The site considered here, on the divalent-cation tolerance protein CutA, poses a problem of mixed chemistry. Its helices, strands and loops present acidic and basic side chains, aromatic rings and exposed backbone close together. A binder has to cover the nonpolar surface while compensating the polar groups for the water it displaces.

The target sequence is: MPALIVFCTAASPEEARTLTEALVGEKLAACVSVVSQVHSTYWWRGRMERANESLLIIKTQSGKFTALARRIKELHAYSVPEILAVPVVKGNPDYLKWLKESLLPSPPRKRGSRGVAGTGFPPSRE

The starting binder is a nanobody of 114 residues: DVQLQESGGGLVQAGGSLRLSCAASGSITDDYKYGWWRQAPGKEREFVARIYKGDDILLADSVKGRFTISIDSAENTLALQMNRLKPEDTAVYYCFAGLRKVYWGQGTQVTVSS

This is the structural model for those sequences.
């Protein structure tokens, strides 16, 4: 499965955090990096608009894109959110291996299990 | 531009109910998502609820089963019915409308006393 970088803008840093926690927690993304403040300029309904937004840089795999995009559209305050994917054509093999492994499903939880907690670290350099 | 104005906030005892309203300057349309965020003292804003196309509803886990979001097309208002209120629900509640950008109301205070 090819890796993807998916760009998404959020209306606020708080929304970016909500999106990040959902996407990583649900294993739709291995990592989300947030640039807290970006300035967007675009034409909207005949006027040039300016907005302060947060940029999500989402690291995932192509097989996750449909579910990832659906989840963003559910959670996002915009009804027409920016969701743009580009393929990763080359990368550090160790990082790409970690990315792939981070997206594998967790084992099913059984009643009475020893409570194997989610063992993923917070999204950070590992 | 969409202008939004909240109303219906106030002081209520724990276990009580309040209904918030949000009036929109233009017609409420299916293009926009409408919803509510809240901000408690000393905390970041957090999502509460949103409605899209009249029946696509998402609620925060903390309010599921207690809060209901709806649109009254005849009155051109967004509503948040809040039941079984807890002190933890004390916050300024902001309505929003979002399409390619987000418009916010000025906020209405909800205070839940124990």
């Amino acid at each position: 499965m090819p890796a993807l970088i998916v760009f998404c803008t959020a209306a606020s840093p708080e929304e970016a955090r909500t999106l990040t926690e959902a996407l990583v927690g649900e294993k739709l993304a291995a990592c989300v990096s947030v640039v807290s403040q970006v300035h967007s300029t675009y034409w909207w309904r005949g006027r040039m608009e300016r907005a302060n937004e947060s940029l999500l840089i989402i690291k995932t795999q192509s097989g996750k894109f449909t579910a990832l995009a659906r989840r963003i559209k559910e959670l996002h305050a915009y009804s027409v959110p920016e969701i743009l994917a580009v393929p990763v054509v080359k990368g550090n093999p160790d990082y790409l291996k970690w990315l792939k492994e981070s997206l594998l499903p967790s084992p099913p939880r059984k009643r009475g299990s020893r409570g194997v907690a989610g063992t993923g670290f917070p999204p950070s350099r590992e | 531009d969409v202008q939004l104005q909240e109303s219906g906030g106030g002081l209520v005892q724990a276990g009580g109910s309040l209904r918030l309203s949000c009036a929109a300057s233009g017609s409420i349309t299916d293009d926009y998502k409408y919803g509510w965020w809240r901000q408690a003292p000393g905390k970041e804003r957090e999502f509460v609820a949103r409605i899209y196309k009249g029946d696509d509803i998402l609620l925060a886990d903390s309010v599921k089963g207690r809060f209901t979001i709806s649109i009254d097309s005849a009155e051109n208002t967004l509503a948040l019915q809040m039941n079984r209120l807890k002190p933890e629900d004390t916050a300024v509640y902001y309505c929003f409308a979002g399409l390619r950008k987000v418009y916010w109301g000025q906020g209405t205070q909800v205070t839940v006393s124990s």

Residues are numbered sequentially along each chain, not by an antibody convention. All structures and binding effects are computed rather than measured, and may be mistaken.

In the starting model, the nanobody's third complementarity-determining region (CDR3) lies against target Tyr42, Trp44 and the loop from His76 to Val80. CDR1 meets the same loop, while CDR2 and the framework reach nearby helices. Each design is made from, and compared with, the best sequence so far, called the baseline.

## Design 1: K101P

Lys101 in CDR3 forms a salt bridge with target Glu49. With proline in its place, the design underperforms the starting nanobody in silico and is not retained. Pro101 rests against target Trp44, and binder Arg100 gains contact with target Tyr78. These contacts probably fail to make up for the loss of a long, charged hydrogen-bond donor, and proline may also restrict the loop.

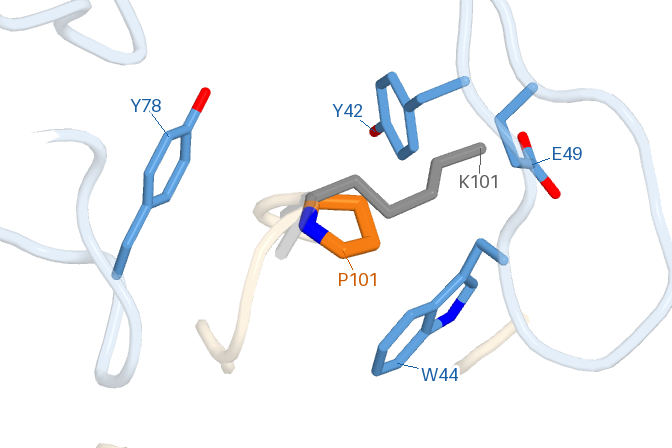
K101P, with the old side chain in gray, the new one in orange, and target Tyr42, Trp44, Glu49 and Tyr78 in blue. The close-ups each come from a single predicted structure, whose polar contacts are dashed; the text counts only contacts that most of the models share.

## Design 2: K33T

Threonine replaces Lys33 of CDR1, which hydrogen-bonds to the backbone of target Lys73 and His76 and lies along target Tyr78 and Ser79. The design underperforms by a wide margin in silico, leaving the baseline unchanged. No reliable binding arrangement emerges, so any explanation rests on the old contacts. Lysine appears well suited to the backbone carbonyls at the end of a target helix, which threonine is probably too short to reach.

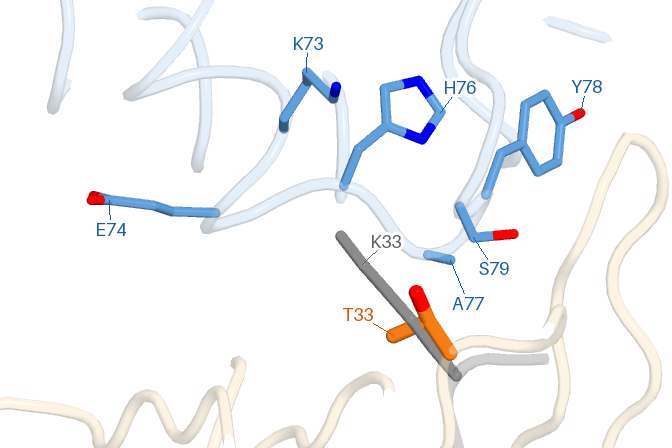
K33T beside target Lys73, His76, Tyr78 and Ser79.

## Design 3: Y32E/F96R

Both replacements exchange an aromatic ring for a charge. Tyr32 in CDR1 only grazes target Arg45 and Ser79, while Phe96 in CDR3 sits against target Ala77. In silico, the pair greatly underperforms the baseline and is discarded. The nanobody cannot be placed with confidence. Burying arginine near a small nonpolar residue could be costly, but the two effects cannot be separated.

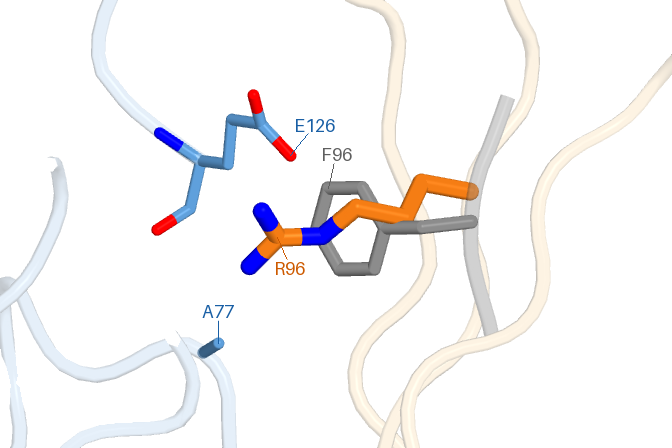
F96R with target Ala77 and Glu126.

## Design 4: Y32M/L59Y

Binder Tyr32, at the fringe of target Arg45 and Ser79, becomes methionine, and Leu59 of CDR2, which has no stable target contact, becomes tyrosine. The result is roughly level with the baseline in silico, and neither replacement is kept. Met32 brushes target Ser79, Tyr59 brushes target Pro122, and the backbone of binder Gly98 gains a hydrogen bond to target Ser79. Both altered side chains seem peripheral to the interface.

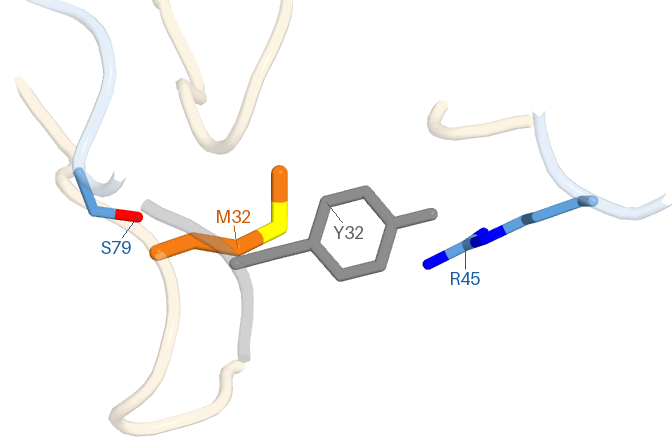
Y32M near target Arg45 and Ser79.

## Design 5: V102A

Val102 in CDR3, which rests on target Ala11 and Tyr78, is shortened to alanine. This design outperforms the starting nanobody in silico and becomes the baseline.

Ala102 makes only slight contact with the same residues. Binder Lys101, however, gains a hydrogen bond to the backbone of target Arg50 and contact with target Ala51, while binder Leu99 loses side-chain contact with target Val80. The smaller residue may let CDR3 settle more favorably against the target strand.

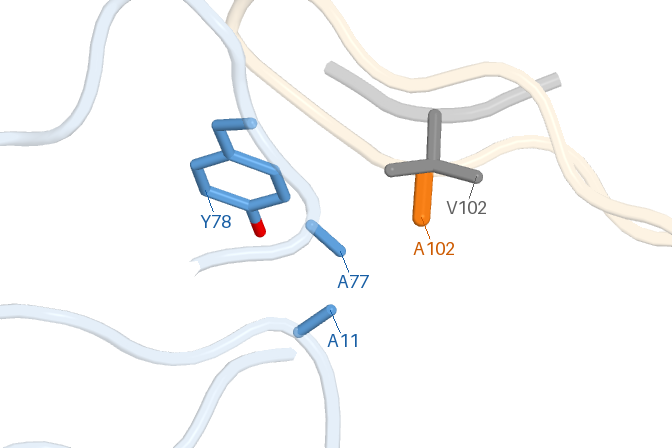
V102A with target Ala11, Ala77 and Tyr78.

## Design 6: L99E/K101I

In CDR3, Leu99 lies against target Trp44 and forms backbone hydrogen bonds with target Ser79 and Val80, while Lys101 engages target Glu49, Arg50 and Ala51. Replacing them with glutamate and isoleucine gives a design that underperforms in silico and is set aside.

Glu99 keeps leucine's contacts and adds a salt bridge to target Arg45. Ile101 exchanges lysine's partners for target Tyr42 and Tyr78. The lost polar contacts are a plausible cost, although this pair alone cannot assign responsibility.

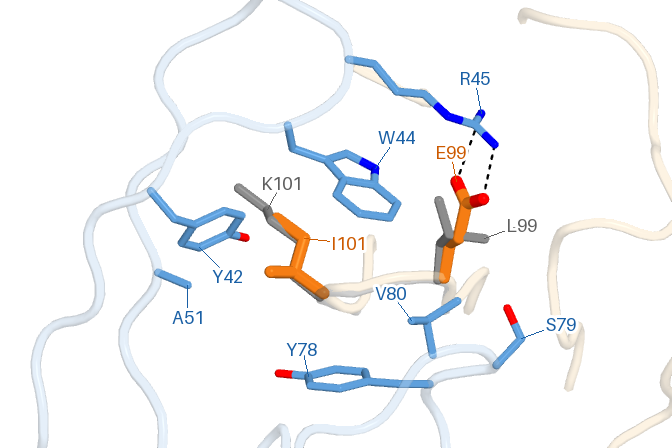
L99E/K101I among target Tyr42, Trp44, Arg45 and Tyr78.

## Design 7: R100V/K101V

Valine replaces both binder Arg100, which in this baseline leans on target Trp44, and binder Lys101, the partner of target Glu49, Arg50 and Ala51. The baseline stands, as the design underperforms it in silico. Val100 contacts target Trp44 and Val80, and Val101 contacts target Tyr42 and Ala51. The added nonpolar contact apparently does not repay the loss of lysine's polar bonds, though either replacement could contribute.

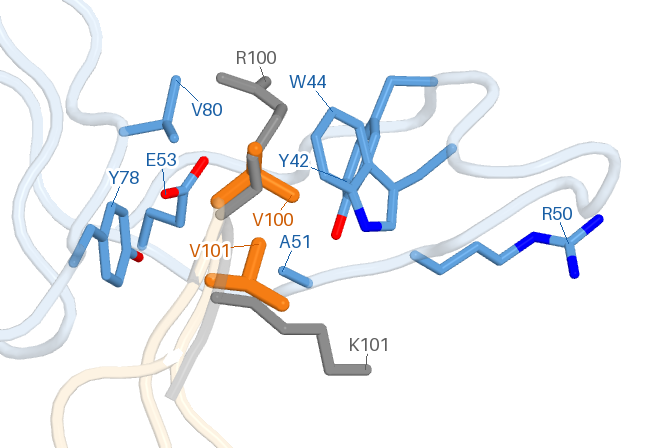
R100V/K101V with target Tyr42, Trp44, Ala51 and Val80.

## Design 8: D31Y/L99I

Asp31 of CDR1, which forms a salt bridge with target Arg45 and a backbone hydrogen bond to target Ser79, becomes tyrosine. Binder Leu99, against target Trp44, becomes isoleucine. Together they underperform in silico and are dropped. The backbone bonds at both positions survive, Ile99 adds side-chain contact with target Val80, and framework Glu44 meets target Glu14. Losing the salt bridge may explain the result, but so might isoleucine's different branching.

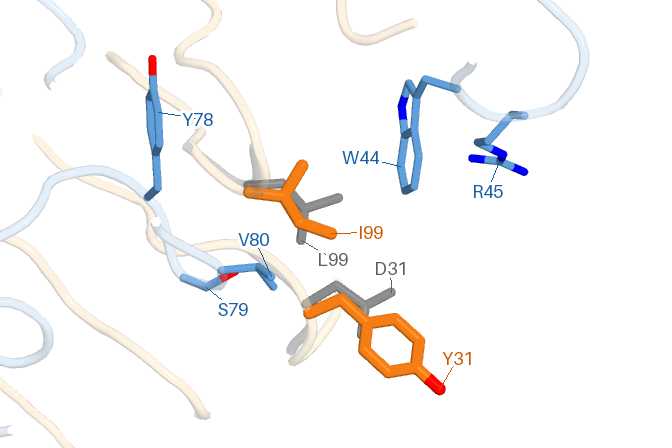
D31Y/L99I beside target Trp44, Arg45, Ser79 and Val80.

## Design 9: K101M

Binder Lys101 pairs with target Glu49, bonds to the backbone of target Arg50 and touches target Ala51. Methionine, similar in length but uncharged, underperforms it in silico and is not adopted. Met101 lies against target Tyr42 instead. Elsewhere, binder Leu99 regains target Val80 and binder Tyr103 hydrogen-bonds to target Trp44, but binder Asp31 loses its salt bridge. Length and flexibility thus seem insufficient without the charged tip.

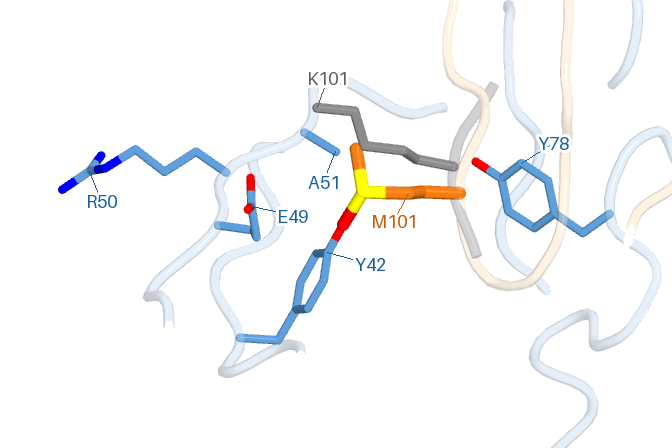
K101M with target Tyr42, Glu49, Arg50 and Ala51.

## Design 10: L99E

Glutamate is now introduced alone at binder Leu99, which contacts target Trp44 and the backbone of target Ser79 and Val80. In silico the design outperforms the baseline, so L99E is carried forward with V102A.

Glu99 preserves those contacts and forms a salt bridge with target Arg45. Binder Ala60 also reaches target Gly120, and binder Lys101 reaches target Tyr78. The position probably suits a side chain whose methylene groups cover tryptophan while its polar end faces polar surroundings. The result also points to K101I as the liability in design 6.

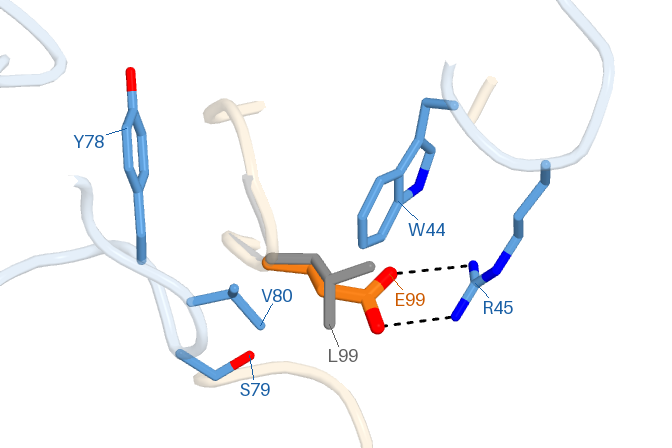
L99E beside target Trp44, Arg45, Ser79 and Val80.

## Design 11: E99W

Tryptophan replaces binder Glu99, which lies on target Trp44 and pairs with target Arg45. The aromatic variant underperforms in silico, and glutamate stays. Trp99 keeps the backbone hydrogen bonds and spreads across target Trp44, Arg45 and Val80, but the salt bridge disappears and binder Lys101 leaves target Tyr78. A bulky, mostly nonpolar ring appears less suitable here than a slender polar side chain.

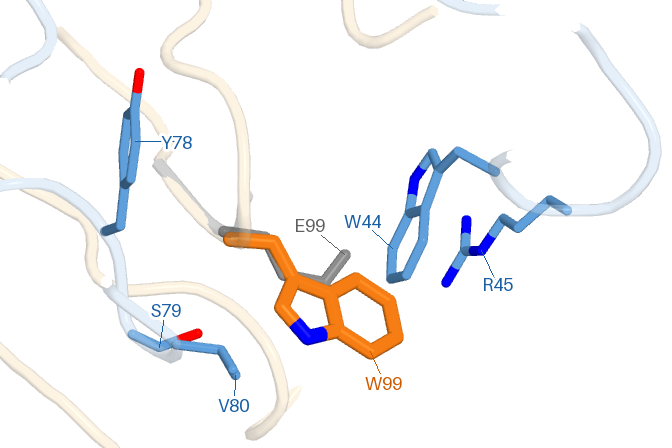
E99W with target Trp44, Arg45 and Val80.

## Design 12: F96I/R100T

Binder Phe96, against target Ala77, becomes isoleucine. Binder Arg100, which now contacts target Tyr42 and Trp44 and forms salt bridges with target Glu53 and Glu82, becomes threonine. The combination outperforms the baseline in silico, and both replacements join L99E/V102A.

Ile96 scarcely reaches target Ala77. Thr100 gives up the salt bridges but hydrogen-bonds to target Tyr42 through both backbone and side chain, and fits against target Tyr42, Trp44 and Val80. Framework Arg45 gains a salt bridge with target Glu14, while binder Lys101 loses contact with target Tyr78. Threonine's hydroxyl and methyl groups may match this aromatic patch well, but neither replacement is tested alone.

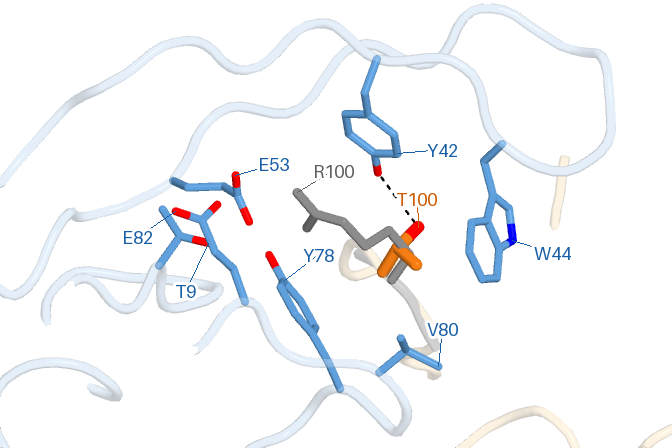
R100T among target Tyr42, Trp44, Glu53, Val80 and Glu82.

## Design 13: K101P

Proline is tried in the altered CDR3, where Lys101 still engages target Glu49, Ala51 and the backbone of target Arg50. The design severely underperforms in silico and is rejected. Its position on the target is too uncertain for contacts to be assigned. Proline lacks both a charged tip and a backbone NH, and its rigid ring may distort the neighboring residues.

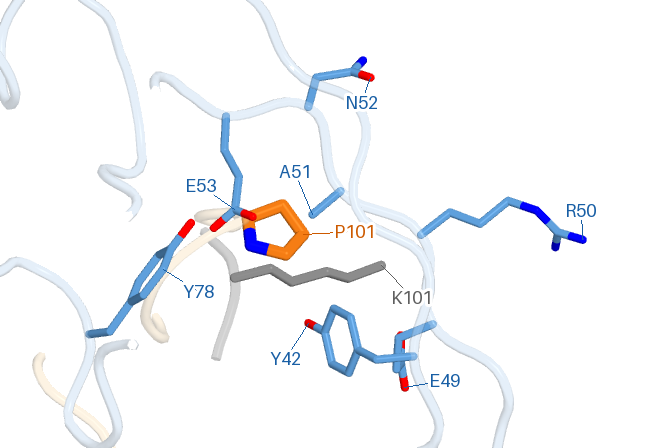
K101P laid onto the earlier design's pose, with target Tyr42, Glu49, Arg50 and Ala51.

## Design 14: K33I/I96P

Isoleucine replaces binder Lys33, which bonds to the backbone of target Lys73 and His76 and runs along target Ala77, Tyr78 and Ser79. Proline replaces binder Ile96, in marginal contact with target Ala77. The pair underperforms heavily in silico, so the baseline holds.

Ile33 retains the contacts along the loop but not the hydrogen bonds, Pro96 has no persistent partner, and framework Glu44 gains contact with target Glu14. Loss of lysine's amino group is a likely cause, although proline could also disturb the base of CDR3.

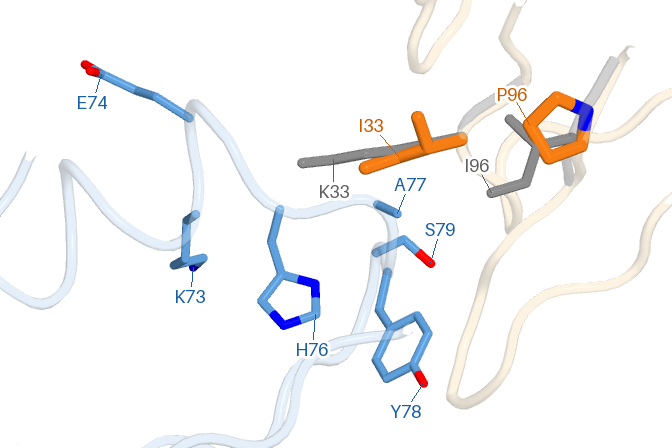
K33I/I96P with target Lys73, His76, Ala77, Tyr78 and Ser79.

## Design 15: E99Q

Binder Glu99 now hydrogen-bonds to target Trp44 as well as resting on it, and still pairs with target Arg45. Its neutral counterpart, glutamine, performs about equally in silico, and the baseline keeps glutamate. Gln99 loses the salt bridge but preserves the tryptophan interactions and the backbone bonds to target Ser79 and Val80. Shape and polarity therefore seem to matter more here than negative charge.

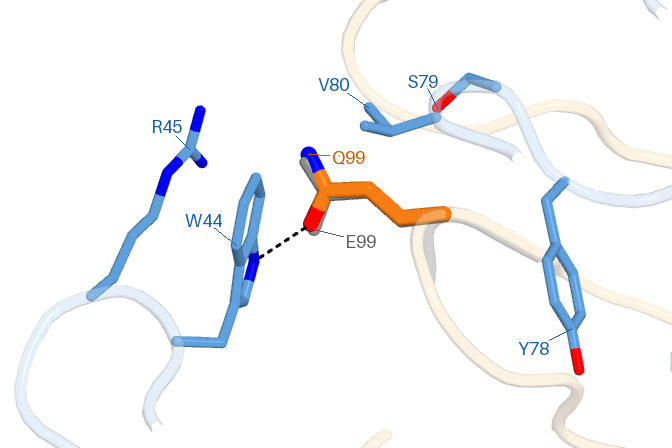
E99Q beside target Trp44, Arg45, Ser79 and Val80.

## Design 16: K101V

Valine is the sole replacement, at the binder lysine that reaches target Glu49, Arg50 and Ala51. Compared in silico with the baseline, this design underperforms and is not kept. Val101 maintains only the contact with target Ala51. With no accompanying replacement, the result supports the inference that a nonpolar side chain cannot stand in for lysine along this strand.

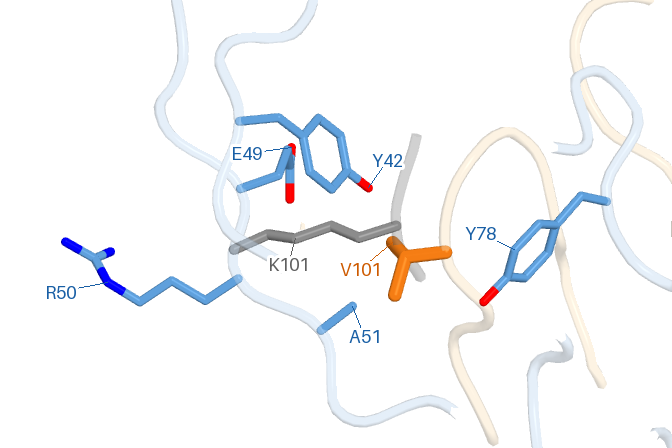
K101V near target Glu49, Arg50 and Ala51.

## Design 17: K33G

Glycine removes the side chain of binder Lys33, which spans target Ala77 to Ser79 and bonds to the backbone of target Lys73 and His76. The design underperforms markedly in silico, and lysine is retained. Gly33 only skims target Ala77 and Ser79. Binder Tyr52 gains hydrogen bonds to the backbone of target His76 and Tyr78, but its neutral hydroxyl seems a poor substitute for a positive charge at the helix end.

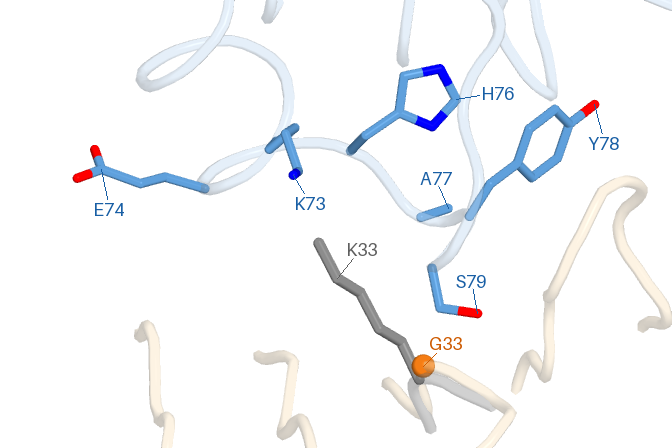
K33G with target Lys73, His76, Ala77, Tyr78 and Ser79.

## Design 18: R50Q/K101R

The binder's Arg50, in CDR2, hydrogen-bonds to the backbone of target Glu74 and becomes glutamine. Binder Lys101, beside target Glu49, Arg50 and Ala51, becomes arginine. The design roughly matches the baseline in silico and does not displace it.

Gln50 lightly touches target Glu74 through Ala77. Arg101 keeps the backbone bond to target Arg50 and the contact with target Ala51, but not the salt bridge. Target Glu49 instead accepts a hydrogen bond from binder Tyr103 and is no longer near the like charge of binder Asp1. That salt bridge may be dispensable when a long cationic donor remains, although opposing effects could be cancelling.

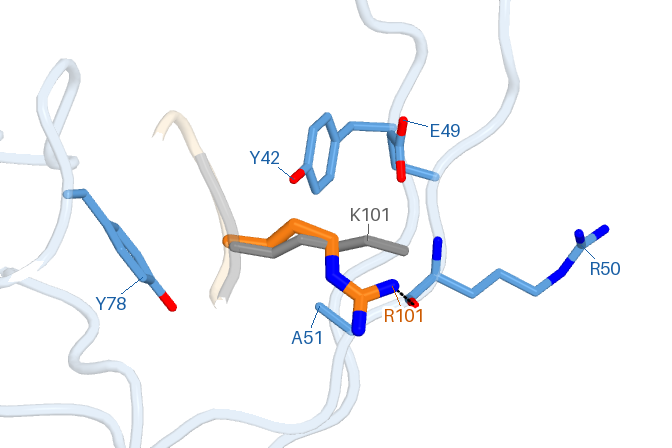
K101R beside target Glu49, Arg50 and Ala51.

## Design 19: Y32F/G98Q

Phenylalanine replaces binder Tyr32, which just reaches target Ser79, and glutamine replaces CDR3 Gly98, whose backbone hydrogen-bonds to that of the same serine. In silico, this design underperforms by a large margin and is discarded. No dependable model of the complex results. Since position 32 accepts methionine in design 4, suspicion falls on G98Q, which could crowd the interface or disfavor a backbone conformation open to glycine. Its effect is not isolated, however.

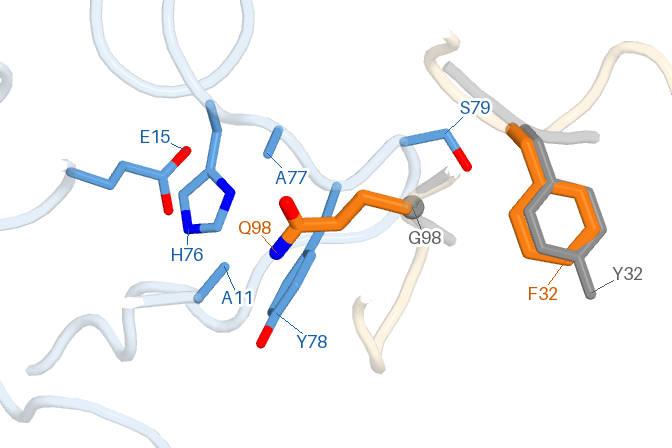
Y32F/G98Q laid onto the earlier design's pose, with target Ala77, Tyr78 and Ser79.

## The resulting nanobody

The best sequence overall is design 12, which carries F96I/L99E/R100T/V102A, all in CDR3, and far outperforms the starting nanobody in silico. Its interface is predicted with confidence.

Its sequence is: DVQLQESGGGLVQAGGSLRLSCAASGSITDDYKYGWWRQAPGKEREFVARIYKGDDILLADSVKGRFTISIDSAENTLALQMNRLKPEDTAVYYCIAGETKAYWGQGTQVTVSS

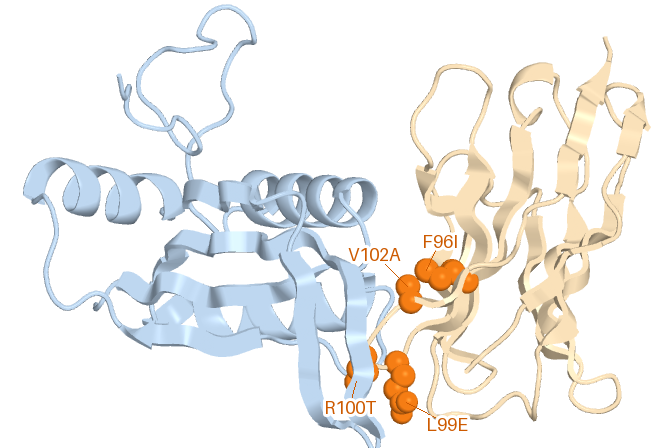
The whole final complex, with the target in pale blue, the binder in pale orange and side chains that differ from the start as orange spheres.

## What the site favors

The predictions favor a binder that satisfies exposed target backbone. Binder Lys33 reaches the backbone of target Lys73 and His76, and every design lacking it fares far worse. Binder position 101 favors a long, positively charged donor directed at the backbone of target Arg50, either lysine or possibly arginine. Binder Gly98 and residue 99 pair their own backbone with the target loop at Ser79 and Val80.

Around target Tyr42 and Trp44, predicted binding is best with glutamate or glutamine at binder position 99 and threonine at 100, the latter tested only alongside Ile96. Alanine is preferred to valine at binder position 102. Binder Asp31 is reasonably kept opposite target Arg45, while binder Trp37, Glu44, Arg45, Tyr52 and Leu58 supply modelled contacts whose importance is untested.

The predictions disfavor short or nonpolar residues at binder position 33, proline or other nonpolar residues at 101, and tryptophan at 99. Paired replacements also suggest caution with arginine or proline at 96 and with adding a side chain at 98. Despite the site's aromatic rings, trading the binder's polar contacts for more hydrophobic surface repeatedly weakens the predicted binding.